A methionine ends the chain of the target, an HK97 gp10 family phage protein from Limosilactobacillus, and marks one edge of a mostly helical binding site. Against it lies a 94-residue minibinder. All structures and outcomes here are computational predictions, and none rests on measured binding.

Target sequence: MSKNFVKLEGITELSNGLKDRTHMSDVKAIVKQNGAELQSKAQDNMDQAYTKGYSTGATKRSTSVRIADRGLTAIVGPHTKYFSYLEYGTRFMDAKPTLGPALTYQALRFVDQLNRLFM

Starting binder: MDKEFAKELMKLLVRIFDELYKQYKKAGPKMKKKINQAMIDAVLINMKIRKVYLGNPDDEEIEEFKKMLKKYYEDLLEIDKELAEEFLKLMEKN

This is the structural model for those sequences.
């Protein structure tokens, strides 16, 4: 949807089985916890990467987590207009990735927790 | 397929991933790109573990998974030889 947001989705095409249905409340809990952790980690990365006041305060404070799809999706990201310039850079400014690295880190944790639930 | 090996692989992937992330935060731009690719490849492997070890994978799925494991090992060699050796050691047990 928006270039400012990333998603953690608890249901994949591989989770249509009966076993996935018996664990639905656990999946929703994992989604919620990992969404909150992703938000926190993105904000920590912003504290470390952003050294100018305009980017550290506003972008960090605007970073939200929203739970969607009946609890099965966490949507995380900041709401400032200029986040994409910070994250990806411009021809005049080097990239300062924060949300992307946080997502990559949290994605492994998220998938690991889902795998353990179904193993 | 060996469920216990899958569990050991999952544990090792998480531990290596934590070290990669620590190194990512301190690395320069070229190394950050290499580490990011390795982290992505680790996530992709982790997404396939249930199908390969608990499901009914066909031969093509098994071969693709082996290629993903080899790719990840090659990623690690460019970043941290000790992490690559730890990964290879587990792969050689199976």
């Amino acid at each position: 949807m928006s270039k400012n947001f990333v998603k953690l989705e608890g249901i994949t095409e591989l989770s249509n089985g009966l076993k996935d249905r018996t664990h639905m409340s656990d999946v929703k809990a994992i989604v919620k916890q990992n969404g909150a952790e992703l938000q926190s980690k993105a904000q920590d990365n912003m504290d470390q990467a952003y050294t100018k006041g305009y980017s550290t305060g506003a972008t960090k404070r605007s970073t939200s987590v929203r739970i969607a799809d009946r609890g099965l999706t966490a949507i995380v990201g900041p709401h400032t207009k200029y986040f994409s310039y910070l994250e990806y850079g411009t021809r005049f400014m080097d990239a300062k990735p924060t949300l992307g690295p946080a997502l990559t880190y949290q994605a492994l944790r998220f998938v690991d927790q889902l795998n353990r639930l179904f193993m | 397929m060996d469920k216990e090996f899958a569990k050991e692989l999952m544990k090792l992937l998480v531990r290596i991933f934590d070290e990669l992330y620590k190194q990512y935060k301190k690395a320069g731009p070229k190394m950050k790109k290499k580490i990011n690719q390795a982290m992505i490849d680790a996530v992709l492997i982790n997404m396939k573990i249930r199908k390969v070890y608990l499901g009914n994978p066909d031969d093509e799925e098994i071969e693709e998974f082996k290629k993903m494991l080899k790719k990840y090992y090659e990623d690690l060699l460019e970043i941290d030889k000790e992490l690559a050796e730890e990964f290879l050691k587990l792969m050689e047990k199976n």

The binder initially lays its first two helices along the target from T104 to M119, a stretch that mixes nonpolar side chains such as L108 and V111 with the charges of R109, D112 and R116. Every mutation is in the binder, and each mutant is built on and compared with the best sequence so far, called the working design.

The first mutant combines Y21S and A42S. Y21, in helix 1, rests on target Y105, while A42, in helix 2, only grazes target L108. The pair is disfavored by the calculation and is dropped. No reliable bound structure emerges. Serine is probably too short to cover the target's tyrosine, but the two mutations cannot be judged separately.

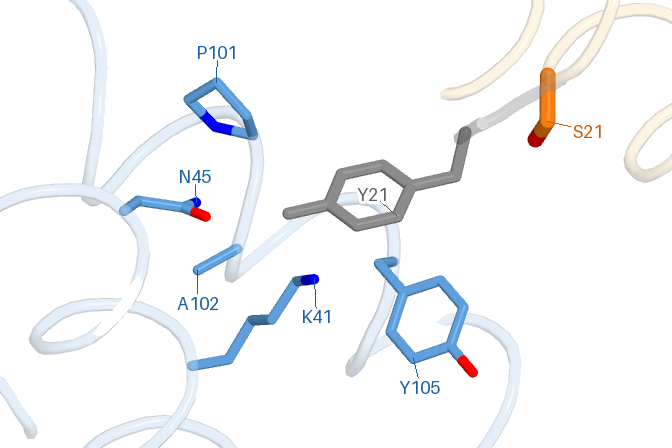
Y21S near target N45, P101 and Y105, with the old side chain in gray, the new one in orange and target residues in blue. In every panel, a dashed line is a polar contact in that particular model; the text goes by what most predictions agree on, which may be fewer bonds.

V43A shortens a helix 2 side chain that sits against target A107 and L108. This mutant is expected to be a weaker binder and is set aside. Its placement on the target is uncertain. The likely cost is the loss of valine's two methyl branches, leaving a nonpolar patch underfilled.

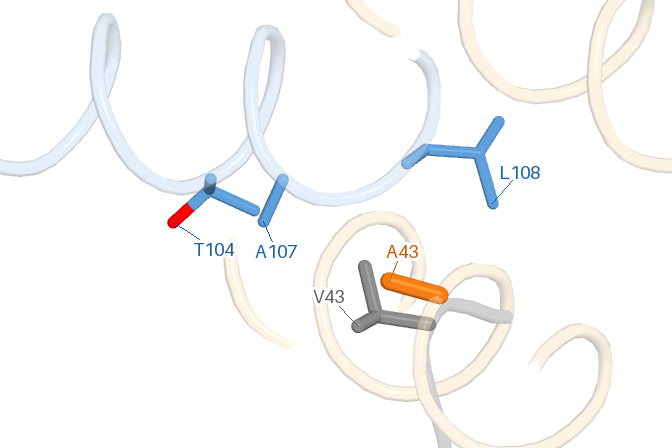
V43A laid onto the earlier design's pose, beside target T104, A107 and L108.

K11D reverses a charge in helix 1, where the lysine just brushes target R116. The mutation is predicted to be beneficial and enters the working design. D11 forms a salt bridge with R116, and binder R50 picks up contact with target M119. The gain plausibly comes from replacing a positive group near the arginine with one that can accept its hydrogen bonds.

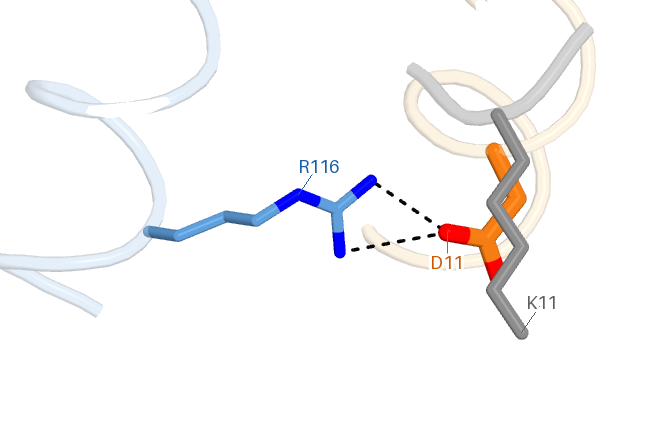
K11D beside target R116.

Y21R and V43T come together, altering the tyrosine on target Y105 and the valine on target A107 and L108. The pair is predicted to be neutral and is not kept. Both new side chains retain those partners, although binder K3, Y24 and N46 lose packing elsewhere. Threonine has valine's branched shape and arginine has a long stem that can lie on a ring, so size may matter more than exact chemistry at both positions.

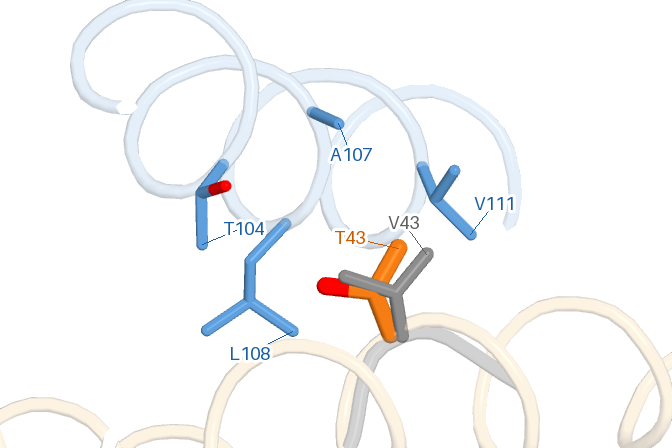
V43T with target T104, A107, L108 and V111.

Y24W enlarges a helix 1 ring that leans on target P101. The calculation shows no clear preference, so tyrosine stays. Tryptophan leans on the same proline, and its extra surface apparently finds nothing more to cover. Elsewhere, binder R50 gains a hydrogen bond to target N115 and loses touch with M119.

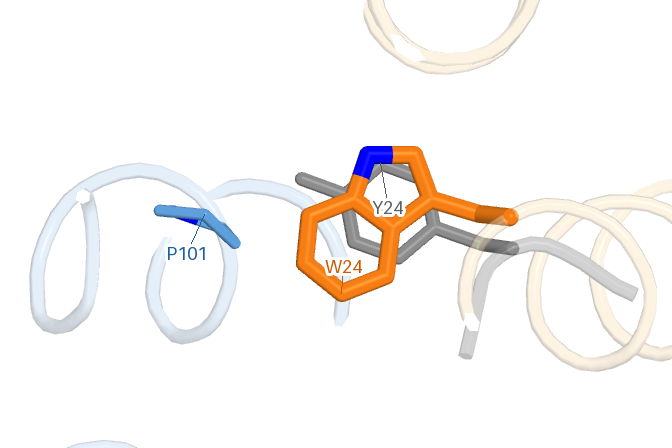
Y24W next to target P101.

R50Y replaces the helix 2 arginine that lies across target N115, F118 and M119. Predicted binding is about the same, and R50 is retained. The tyrosine leaves those partners for target L14, in a loop, perhaps exchanging one patch of packing for another of similar worth.

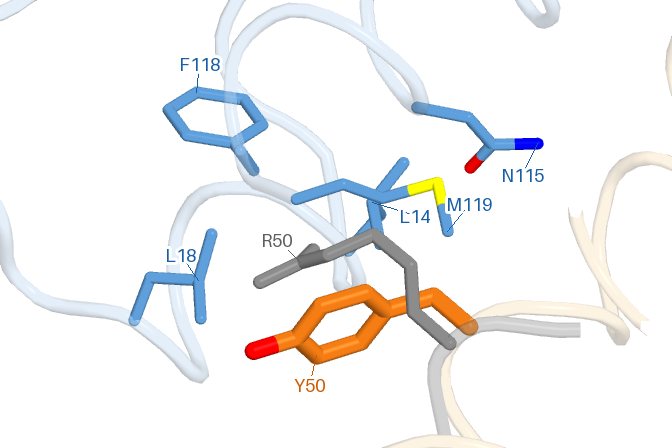
R50Y among target L14, N115, F118 and M119.

K7T and M10F both fall in helix 1. K7 touches target M119, and M10 nestles among target N115, R116 and M119. The mutant is predicted to bind much more weakly and is discarded. It yields no trustworthy model of the complex. A rigid ring may fit poorly where flexible methionine lay, though threonine, a poor helix former, could also contribute.

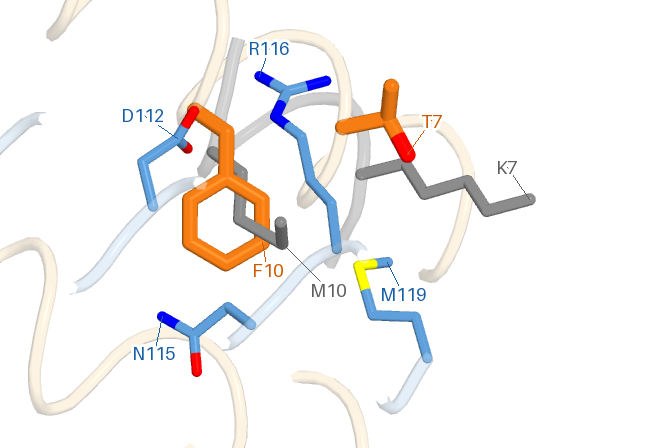
M10F and K7T near target D112, N115, R116 and M119.

L54I changes the branching of a helix 2 residue that meets target M119. The mutation is predicted to be neutral and is not adopted. Isoleucine meets the same methionine, suggesting that this edge of the site accepts either nonpolar shape.

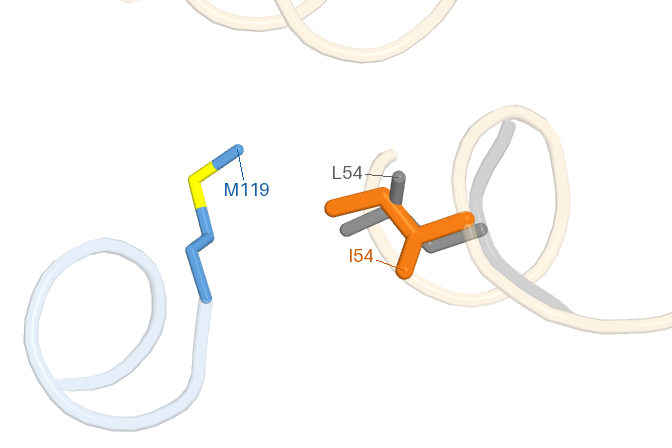
L54I beside target M119.

M10I is paired with N46F. Binder M10 contacts target N115, R116 and M119, while N46, in helix 2, packs against target L108 and V111 and hydrogen-bonds to N115, with one bond involving backbone. The calculation strongly disfavors the pair, which is dropped. No dependable binding geometry is found. Both mutants that replace M10 have fared badly, hinting that its unbranched chain matters, but neither isolates it, and phenylalanine may simply be too bulky at position 46.

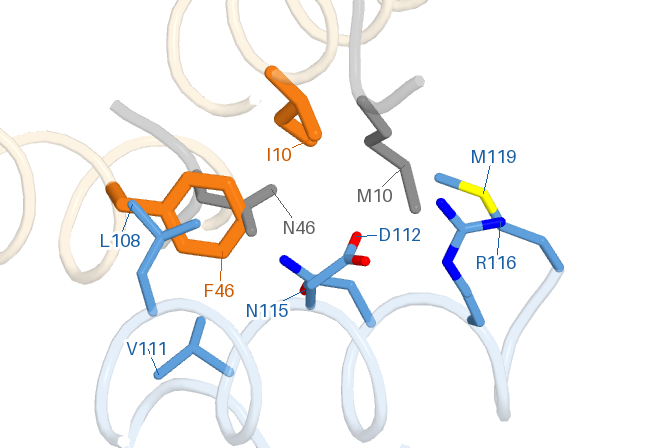
N46F and M10I with target L108, V111, N115, R116 and M119.

K7Y puts a ring in place of the lysine that touches target M119. No real change in binding is predicted, and the working design stands. Tyrosine keeps the contact, while binder K3 loses its own with M119. Position 7 apparently needs no positive charge and has room for a large side chain.

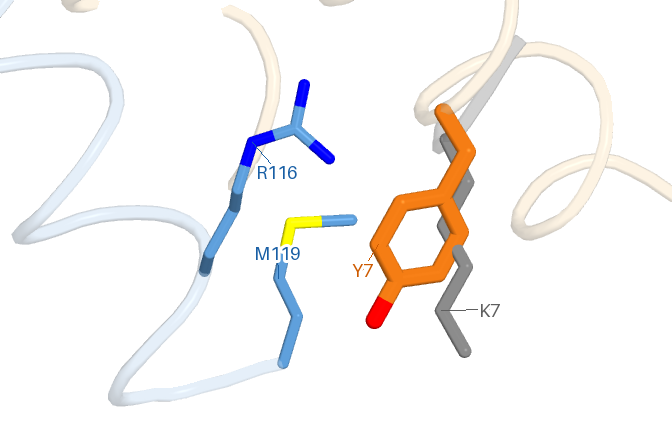
K7Y near target R116 and M119.

V14E introduces an acid in helix 1, where valine sits against target D112. The mutation is predicted to be deleterious, so valine stays. Glutamate makes a salt bridge with target R109 but also comes close to the negative D112, and binder R50 slips off target M119. Repulsion probably outweighs the new ion pair, a reminder to check every neighbor of an added charge.

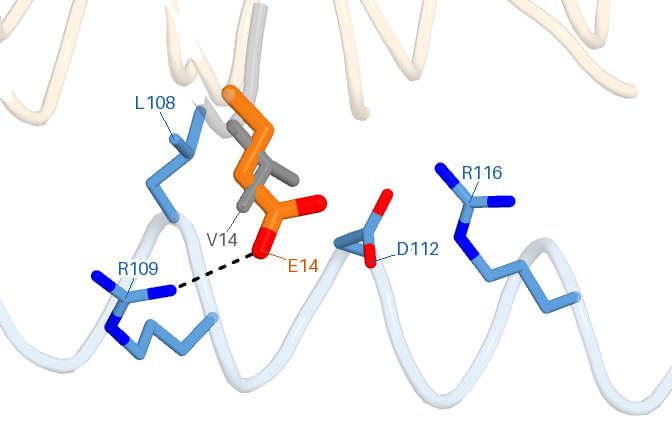
V14E among target L108, R109, D112 and R116.

K7L and F17Q arrive together in helix 1. The lysine touches target M119, and the phenylalanine covers target T104, Y105 and L108. This mutant is expected to be a much stronger binder and becomes the working design, carrying D11 with it. L7 stays on M119. Q17 still packs against Y105 and L108 and now hydrogen-bonds to the backbone of T104, while binder A42 settles onto L108. Glutamine may help by satisfying a backbone group that a phenyl ring cannot, and leucine suits both a helix and a methionine partner. Neither is tested alone, so the credit belongs to the pair.

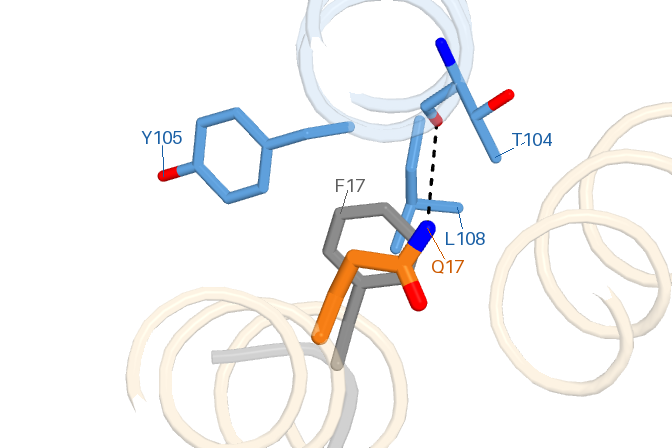
F17Q with target T104, Y105 and L108.

The next mutant carries K25R and R50Q. K25, in helix 1, skims target N45 and Q48, and R50 now rests on target F118 and M119. It is predicted to bind more weakly and is rejected. R25 hydrogen-bonds to target N45, while Q50 turns to target L14 and bonds to the backbone of N115. Leaving F118 and M119 cannot be the whole explanation, since tyrosine did so without penalty. Glutamine may offer too little bulk in exchange, or R25 may be responsible.

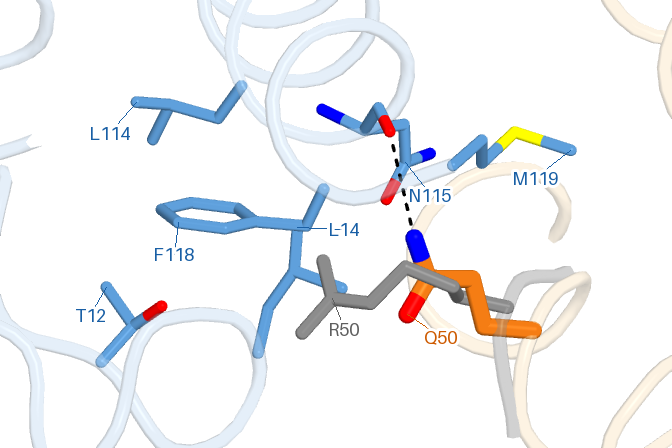
R50Q among target L14, N115, F118 and M119.

A42G removes the methyl group that now packs against target L108. The calculation is indifferent, and alanine remains. Glycine hardly reaches L108 and binder N46 also loses packing there, but binder V14 gains it, which may compensate.

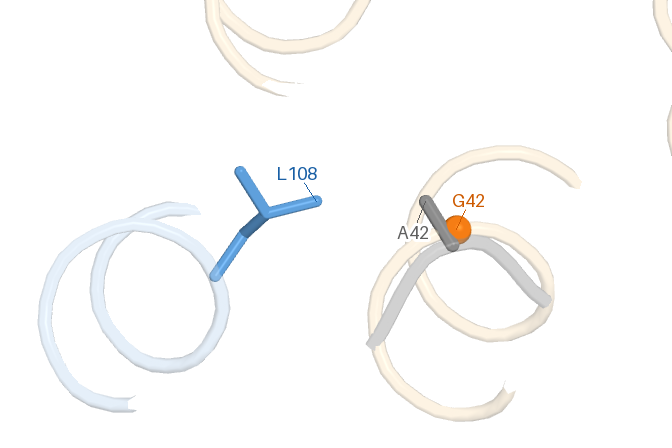
A42G next to target L108.

N46V replaces the asparagine that contacts target L108 and V111 and hydrogen-bonds to N115. It is predicted to be neutral and is not carried forward. Valine preserves the packing and the backbone hydrogen bond but loses the other bond to N115. Binder N36, M39 and A42 also give up contacts. The amide thus seems dispensable when a compact side chain fills its place.

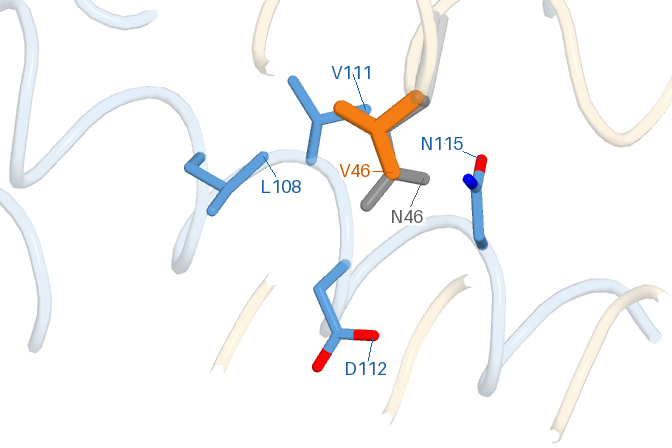
N46V with target L108, V111, D112 and N115.

K3V and I40M alter a helix 1 lysine touching target M119 and a helix 2 isoleucine that scarcely reaches target T104. Expected binding is essentially unchanged, and neither is kept. V3 largely withdraws from M119, whereas the longer M40 packs against T104, as does binder N36. The loss and gains may cancel, or all may be minor.

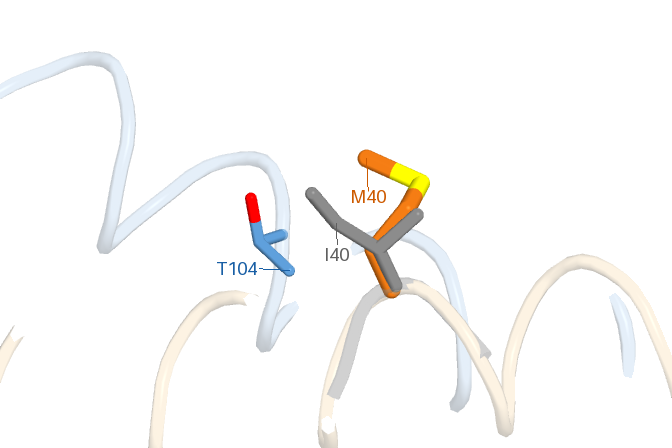
I40M beside target T104.

D11S is combined with K25H. The aspartate forms the salt bridge to target R116, and the lysine lies at the fringe of target N45 and Q48. The mutant is neither favored nor disfavored by the calculation, so D11 and K25 stay. S11 hydrogen-bonds to R116, and H25 both bonds to and packs against Q48. A neutral acceptor may be enough for the arginine, with much of the earlier gain coming from removing lysine, although H25 could be masking a loss.

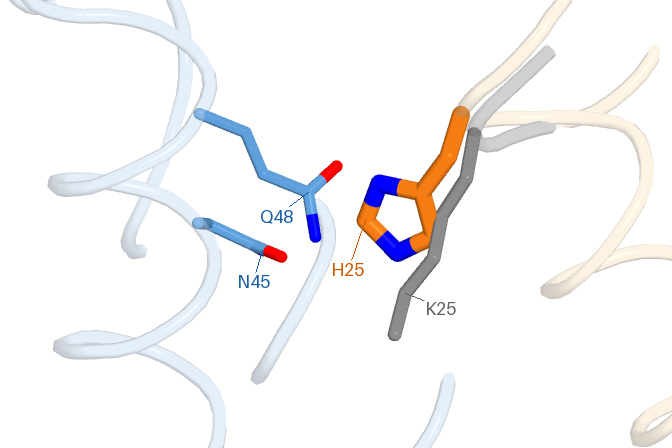
K25H near target N45 and Q48.

A6F in helix 1 and I40T in helix 2 change residues that make only glancing contact with target M119 and T104, respectively. The pair is predicted to be neutral and is left out. Both replacements remain just as marginal, which probably explains their tolerance. Binder Y53 gains contact with M119 as R50 and L54 lose it, and binder M39 leaves target Y105.

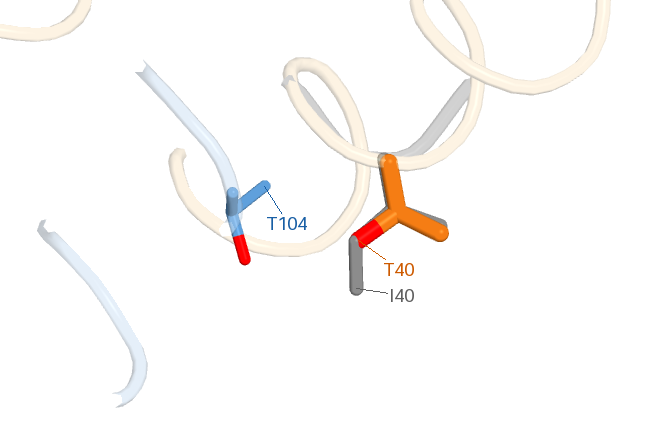
I40T beside target T104.

E86Q removes a charge in helix 4, at a position with no lasting target contact. The predicted effect is negligible, and glutamate is retained. Glutamine likewise stays clear of the target, so the change presumably goes unfelt at the interface.

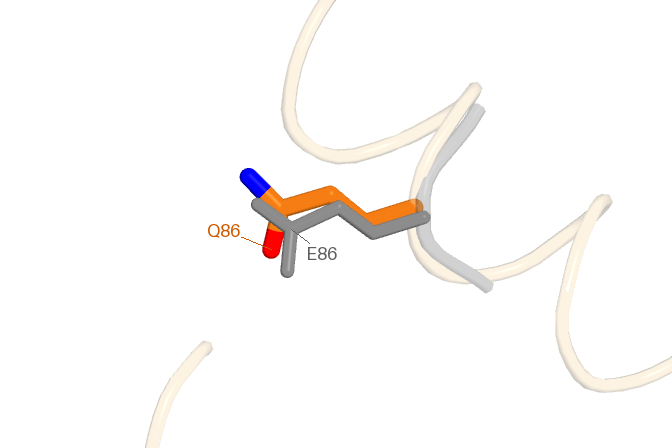
E86Q, with no target residue close enough to be drawn.

The best design overall carries K7L, K11D and F17Q. It is predicted to bind much more tightly than the starting design, and its interface is modelled with confidence.

Final binder: MDKEFALELMDLLVRIQDELYKQYKKAGPKMKKKINQAMIDAVLINMKIRKVYLGNPDDEEIEEFKKMLKKYYEDLLEIDKELAEEFLKLMEKN

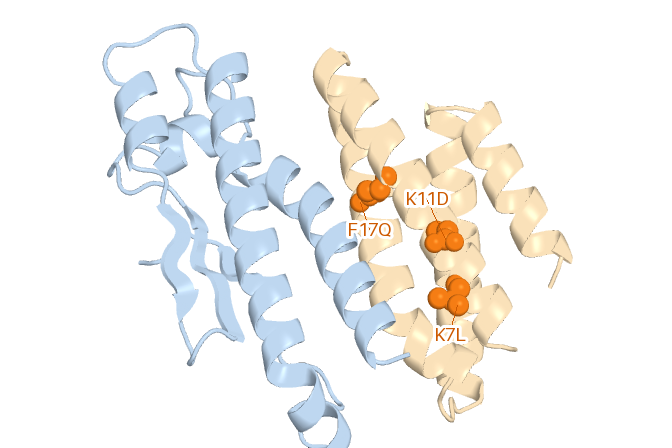
The whole final complex, with the target in pale blue, the binder in pale orange and the side chains that differ from the start as orange spheres.

The predictions favor a binder that covers the target's nonpolar groups while answering the polar ones beside them. Around target A107, L108 and V111, they favor a valine-sized side chain at binder position 43 and a compact one at 46, with M39 and M47 packing alongside. At target T104 and Y105, they favor Q17, which combines packing with a backbone hydrogen bond and was tested only together with L7, and a long or aromatic side chain at position 21. Target M119 is enclosed by binder L7, M10, R50 and L54. Methionine is the safest choice at 10, and a large side chain at 50.

The target's arginines are well served by acceptors, with binder D11 facing R116 and D18 facing R109, while position 14, next to target D112, is best left uncharged. The calculations argue against lysine at 11, glutamate at 14 and alanine at 43. On the less certain evidence of paired mutations, they also warn against serine at 21, a ring or branched chain at 10, a ring at 46 and glutamine at 50. Changes at the margins, such as binder positions 3, 6, 24 and 40, bring little predicted gain.